# A nanobody against an antitoxin domain: side chains at a helical surface

A lone phenylalanine, set among leucines, isoleucines and polar residues on a patch of helices and loops, was the most distinctive residue of the site. It belonged to the target, an Antitoxin Xre/MbcA/ParS-like toxin-binding domain-containing protein from Terriglobia. The binder was a nanobody (VHH) of 122 residues.

Target sequence: MATTPSNREFETIPPGRFITLSVRAGEVFANHQKALGWLQTPNPSLSGRTPLEATATEEGFQEADEVLTRIEFGVLG

Starting nanobody: QVQLVESGGGLVQAGASLRLSCAASGSTFTDGIEFRGWYRQAPGKQRELVAAIVLESGIPNYADSVKGRFTISRDRAKNMVYLQMNSLKPEDTAVYYCNFTEIYGGKLTDSWGQGTQVTVSS

All structures and binding effects described here were computed estimates, still in need of experimental confirmation. Residues are numbered sequentially along each chain, without an antibody numbering scheme. Every mutation was made in the binder, and each candidate was compared with its parent, the best design up to that point. The starting nanobody had no reliably modelled position on the target.

## Asp31→Asn

When Asp31→Asn was introduced into the parent, predicted binding held steady. The mutation removed a negative charge from CDR1 while preserving the side chain's size. Neither design docked convincingly, so no contacts could be compared, and Asp31 was kept.

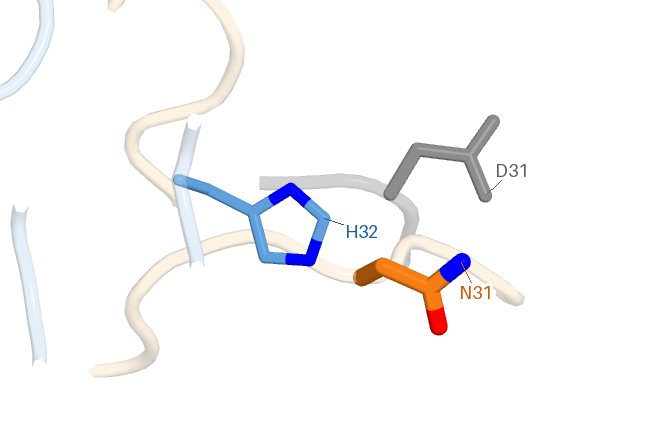
Asp31→Asn near the target's His32, with the old side chain in gray, the new one in orange and target residues in blue. In every panel, a dashed line is a polar contact in that particular model; the discussion ignores those that don't recur across predictions.

## Ile33→Leu + Thr101→Trp

The computed effect of Ile33→Leu + Thr101→Trp on binding was neutral. One mutation moved a branch point in CDR1, and the other put a large aromatic ring into CDR3. The added hydrophobic surface produced no well-defined complex, and the parent stayed.

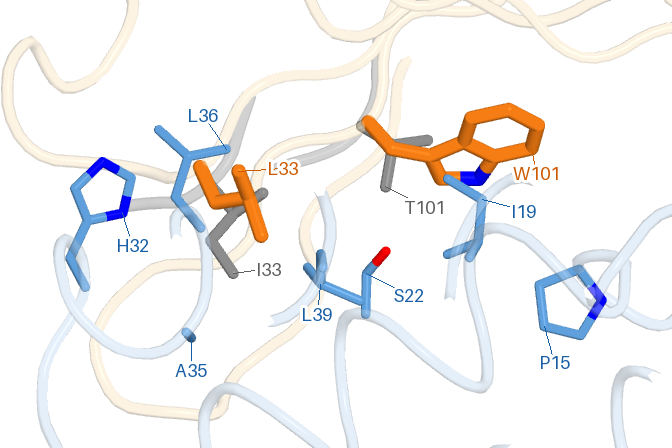
Ile33→Leu + Thr101→Trp, with target residues including Ile19, His32 and Leu36.

## Gly106→Arg

The Gly106→Arg mutant looked no different from its parent in predicted binding. A long, positively charged side chain replaced a flexible CDR3 glycine, but the nanobody's placement remained uncertain. The mutation was set aside.

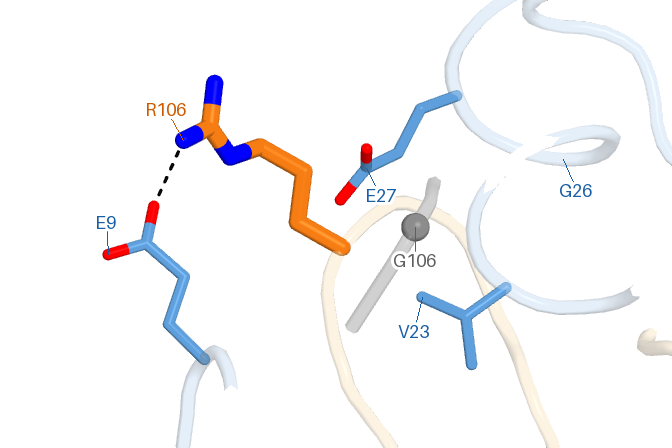
Gly106→Arg, with the target's Glu9, Val23, Gly26 and Glu27.

## Ile103→Gln

Given Ile103→Gln, the model expected diminished binding. A polar amide replaced a hydrocarbon side chain in CDR3, which suggested that nonpolar character was useful there. With neither complex well defined, contacts could not confirm this. Ile103 was retained.

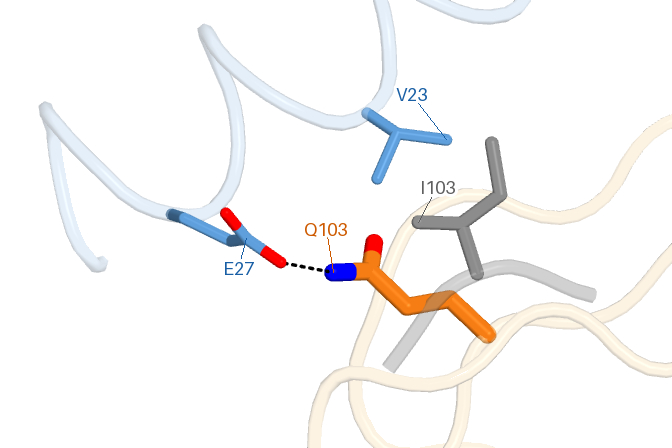
Ile103→Gln near the target's Val23 and Glu27, with the old binder laid onto the new pose.

## Phe35→Arg + Ala52→Pro + Gly105→Asp + Gly106→Ala

Phe35→Arg + Ala52→Pro + Gly105→Asp + Gly106→Ala was predicted to disfavor complex formation. The set traded a CDR1 ring for a charge, put proline into CDR2 and replaced both glycines of CDR3. No dependable interface existed before or after, so the cause was unresolved and the candidate was dropped.

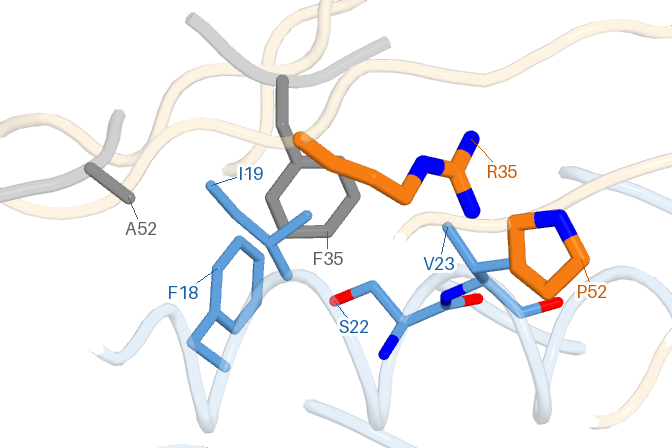
Phe35→Arg and Ala52→Pro, with the target's Phe18, Ile19, Ser22 and Val23.

## Gly105→Asn + Leu108→Ala

When Gly105→Asn + Leu108→Ala entered the parent, predicted binding improved, and the candidate became the new parent. For the first time the nanobody took up a well-defined position. In CDR3, Asn105 grazed the target's His32, while Ala108 lay lightly against its Ile19 and Val23.

Such faint contacts hardly explained the gain. Replacing a glycine and trimming a leucine may have helped the loop settle, though neither mutation was tested alone. The resulting complex placed the binder's Phe35, Ala52 and Asn61 against the target's Phe18.

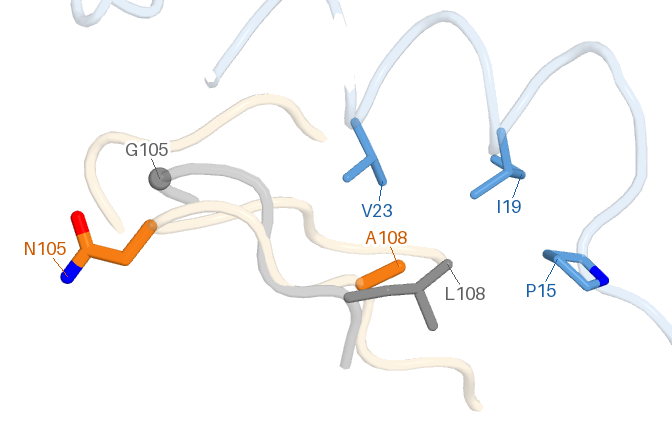
Leu108→Ala and Gly105→Asn, with the target's Pro15, Ile19 and Val23.

## Ile33→His + Ala52→Val + Thr101→Val + Ile103→His

The predicted effect of Ile33→His + Ala52→Val + Thr101→Val + Ile103→His was a large reduction in binding. In the parent, Ile33 had rested on the target's His32, Ala52 on its Phe18, Thr101 on its Ile19, and Ile103 on its Ser22 and Val23.

The candidate lost that defined arrangement and was discarded. Polar rings may have been poor substitutes for the isoleucines, and valine may have crowded the space beside the target's Phe18. These possibilities could not be separated.

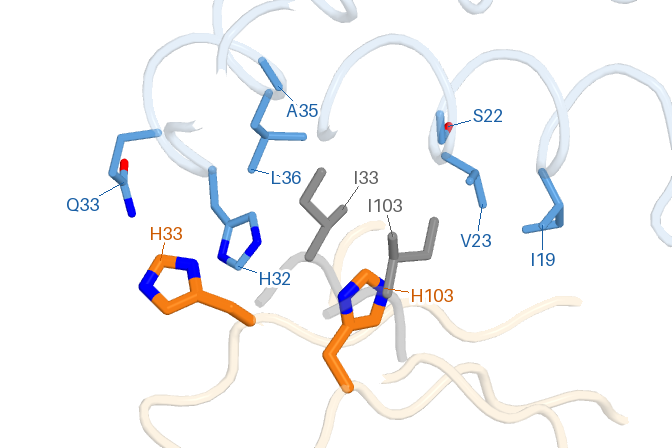
Ile103→His and Ile33→His laid onto the parent's pose, with target residues including Ser22, Val23, His32 and Leu36.

## Asp31→Ser + Ser57→Ile

The Asp31→Ser + Ser57→Ile mutant looked like a step backward in predicted binding. Asp31 had used its backbone to hydrogen-bond with the target's His32, and Ser57 in CDR2 had hydrogen-bonded to the target's Gln40. Isoleucine has no hydroxyl, whereas serine at position 31 could in principle keep a backbone bond. Position 57 was thus the more plausible cause, but the candidate docked too uncertainly to tell, and the parent stood.

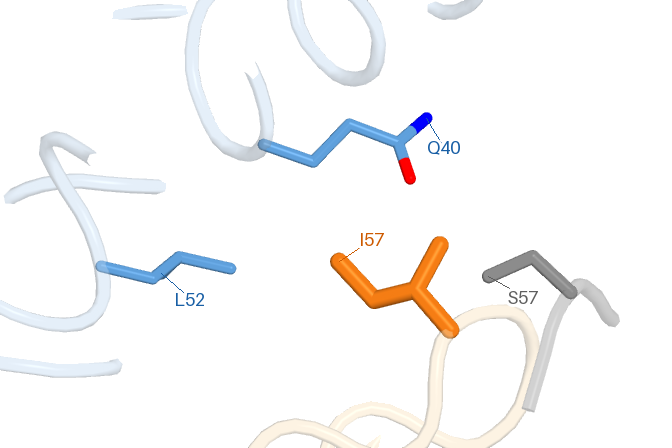
Ser57→Ile, with the target's Gln40 and Leu52.

## Val54→Gly + Ser57→Thr + Ile103→Trp + Tyr104→Thr

Given Val54→Gly + Ser57→Thr + Ile103→Trp + Tyr104→Thr, the model expected sharply diminished binding. Val54 had lain against the target's Leu36 and Gln40, with Ser57 also bonded to that glutamine. Ile103 had covered the target's Ser22 and Val23, and Tyr104 had leaned on its His32.

The set stripped bulk from two contacts and enlarged another, probably spoiling the fit in both CDR2 and CDR3. No clear complex remained, and none of the mutations was kept.

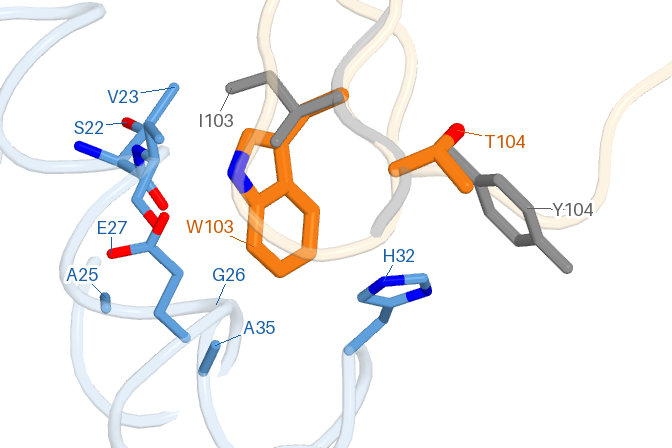
Ile103→Trp and Tyr104→Thr laid onto the parent's pose, with target residues including Ser22, Val23 and His32.

## Phe35→Leu

Phe35→Leu was predicted to disfavor complex formation strongly. The CDR1 ring had spanned the target's Phe18, Ser22 and Leu52, and with leucine the nanobody no longer had a settled position. Since leucine is also hydrophobic, the loss suggested that this parent was sensitive to side-chain shape here. Phe35 stayed.

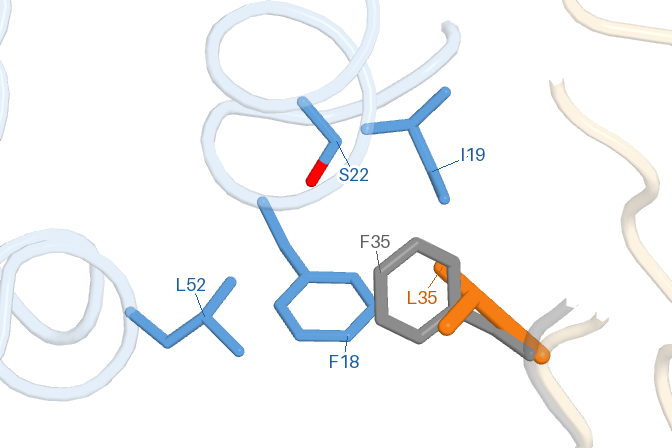
Phe35→Leu laid onto the parent's pose, with the target's Phe18, Ile19, Ser22 and Leu52.

## Gly32→Glu + Asn61→Asp

When Gly32→Glu + Asn61→Asp was introduced, predicted binding declined. The binder's Gly32 had only brushed the target's His32. Asn61 in CDR2 had contacted the target's Phe18 and Leu52 and hydrogen-bonded to the leucine's backbone.

Aspartate lacks the amide donor of asparagine and is costly to bury beside nonpolar groups, although the glutamate may also have contributed. The modelled complex became unreliable, and the parent was retained.

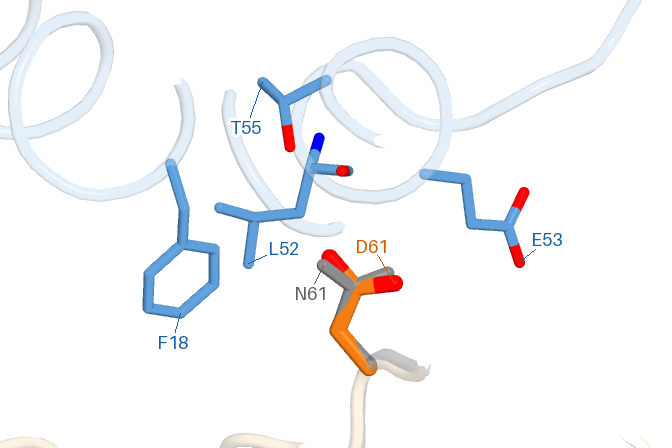
Asn61→Asp laid onto the parent's pose, with the target's Phe18, Leu52, Glu53 and Thr55.

## Ile33→Leu + Ile59→Val + Pro60→Lys + Ile103→Val

The computed effect of Ile33→Leu + Ile59→Val + Pro60→Lys + Ile103→Val was an improvement in binding, making this candidate the parent. The nanobody shifted on the target. Position 33 left the target's His32 for its Leu36 and Leu52, natural partners for a leucine, and position 59 moved from the target's Gln40 to its Glu53. Lys60 skimmed the target's Phe18 and Ala56, where proline had made no steady contact. Val103 kept the contacts with the target's Ser22 and Val23.

Elsewhere, the binder's Phe35 reached the target's Ile19, its Tyr39 met the target's Ile13, and its Val54 exchanged the target's Leu36 for Phe18. The binder's Leu49 lost contact with that phenylalanine, and its Ser57 gave up the bond to the target's Gln40. The gain seemed to reflect a general reseating, with no single mutation isolated as the cause.

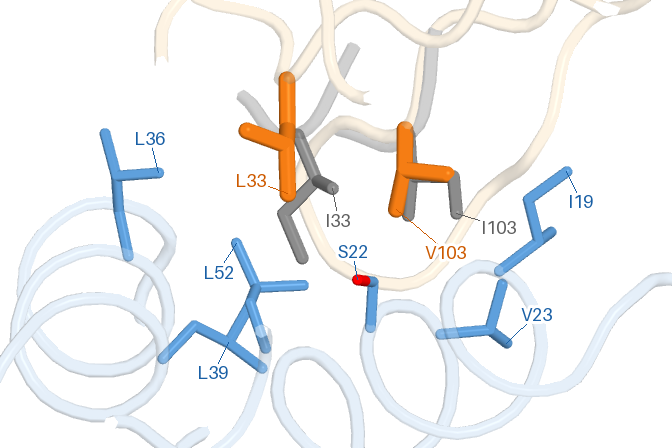
Ile33→Leu and Ile103→Val, with the old binder laid onto the new pose and target residues including Ser22, Val23, Leu36 and Leu52.

## Leu33→Val + Ala52→Val + Val59→Phe + Gly106→Lys

The Leu33→Val + Ala52→Val + Val59→Phe + Gly106→Lys mutant looked far weaker in predicted binding. Position 33 was shortened where it had reached the target's Leu36 and Leu52. Bulk was added at position 52, against the target's Phe18, at position 59, against its Glu53, and at position 106, beside its Val23, Gly26 and Glu27. A gap in one place and crowding in others could explain why no dependable complex formed. The candidate was rejected.

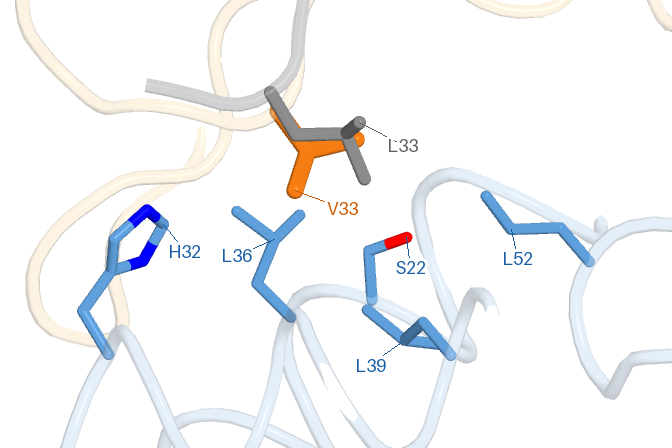
Leu33→Val laid onto the parent's pose, with target residues including Leu36, Leu39 and Leu52.

## Asp110→Ser

Given Asp110→Ser, the model expected greatly improved binding, and the mutation was carried forward. Neither side chain at this CDR3 position touched the target steadily. The binder's Val59 gained contact with the target's Phe18, while its Leu33 lost contact with the target's Leu52, changes too modest to explain the result. Removing the charge may have altered the loop's conformation or eased longer-range repulsion from the target's acidic residues.

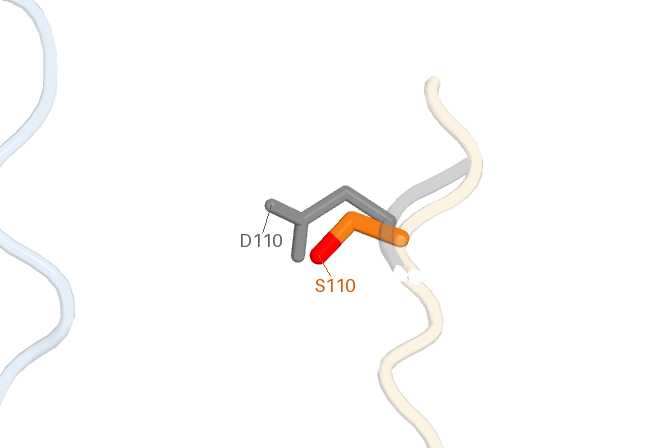
Asp110→Ser, with no target residue close enough to be drawn.

## Ile53→Phe + Gly106→Phe

Ile53→Phe + Gly106→Phe was predicted to weigh heavily against complex formation. Position 53 in CDR2 made only glancing contact with the target's Phe18 both before and after. Phe106 pressed against the target's Gly26, Glu27 and Ala30, a firmer contact than glycine had made.

However, the framework residue Gln46 lost its hydrogen bond to the backbone of the target's Thr12 and its contact with the target's Pro14. The binder's Asn61 lost a bond to the backbone of the target's Ala56. The added bulk may have bought local contact at the expense of the wider fit, and the parent was kept.

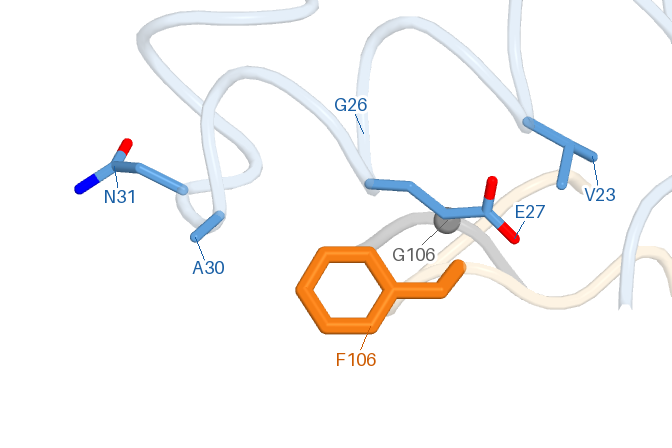
Gly106→Phe, with the target's Val23, Gly26, Glu27, Ala30 and Asn31.

## Gly32→Ala + Phe35→Ile

When Gly32→Ala + Phe35→Ile was introduced, predicted binding was about the same. Ala32 brushed the target's His32 as glycine had. Ile35 kept contact with the target's Phe18 and reached its Ile19, but gave up its Ser22 and Leu52. The binder's Leu33 regained that leucine, perhaps compensating, while its Lys67 lost a bond to the backbone of the target's Ala56.

An aromatic ring at position 35 was therefore not indispensable. Leucine had fared badly in an earlier parent, so either shape or surroundings could account for the difference. The parent remained in place.

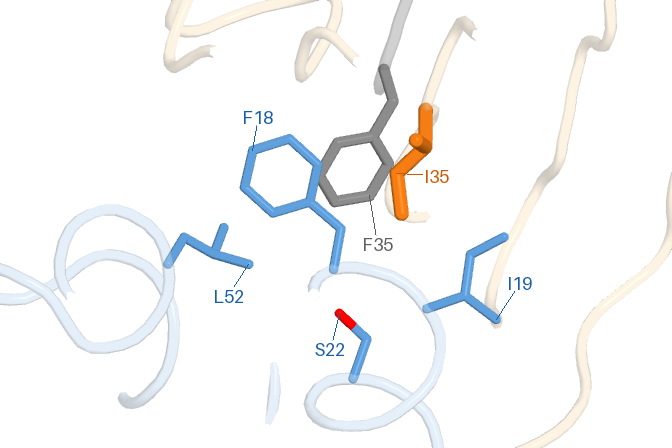
Phe35→Ile, with the target's Phe18, Ile19, Ser22 and Leu52.

## The resulting design

The best design overall was the Asp110→Ser candidate, which carried Ile33→Leu + Ile59→Val + Pro60→Lys + Ile103→Val + Gly105→Asn + Leu108→Ala + Asp110→Ser. It had a confidently modelled interface and was predicted to bind far better than the start.

Final sequence: QVQLVESGGGLVQAGASLRLSCAASGSTFTDGLEFRGWYRQAPGKQRELVAAIVLESGVKNYADSVKGRFTISRDRAKNMVYLQMNSLKPEDTAVYYCNFTEVYNGKATSSWGQGTQVTVSS

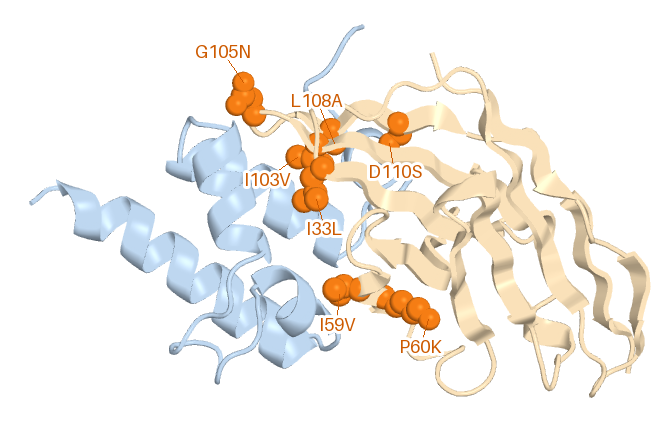
The whole final complex, with the target in pale blue, the binder in pale orange and side chains that differ from the start as orange spheres.

## What the target wanted from a binder

The predictions favored a close, largely nonpolar fit around the target's Phe18, supplied by the binder's Phe35, Ala52, Val54, Val59 and Asn61. Position 35 suited phenylalanine, with isoleucine tolerated alongside Ala32. The neutral amide of Asn61 also hydrogen-bonded to the target's Thr55 and Ala56. Compact side chains, the binder's Thr101 and Val103, covered the target's Ile19, Ser22 and Val23, while its Leu33 met the target's Leu36.

Polar and aromatic groups held the edges. The target's His32 was engaged by the backbone of the binder's Asp31, the ring of its Tyr104 and a hydrogen bond from its Asn105 to the histidine's backbone. The framework mattered too: the binder's Tyr39, Arg47 and Trp112 surrounded the target's Ile13, and its Tyr39, Gln46 and Lys67 bonded to target backbone, although the lysine sat near the like charge of the target's Arg17. Outside the interface, serine was strongly preferred to aspartate at binder position 110.

The predictions argued against leucine at binder position 35 and glutamine at 103. On weaker evidence from combined mutations, they also discouraged large rings at 103, a charge at 35 or 61, replacing Ala52, and adding bulk at 53 or 106 once the complex had settled.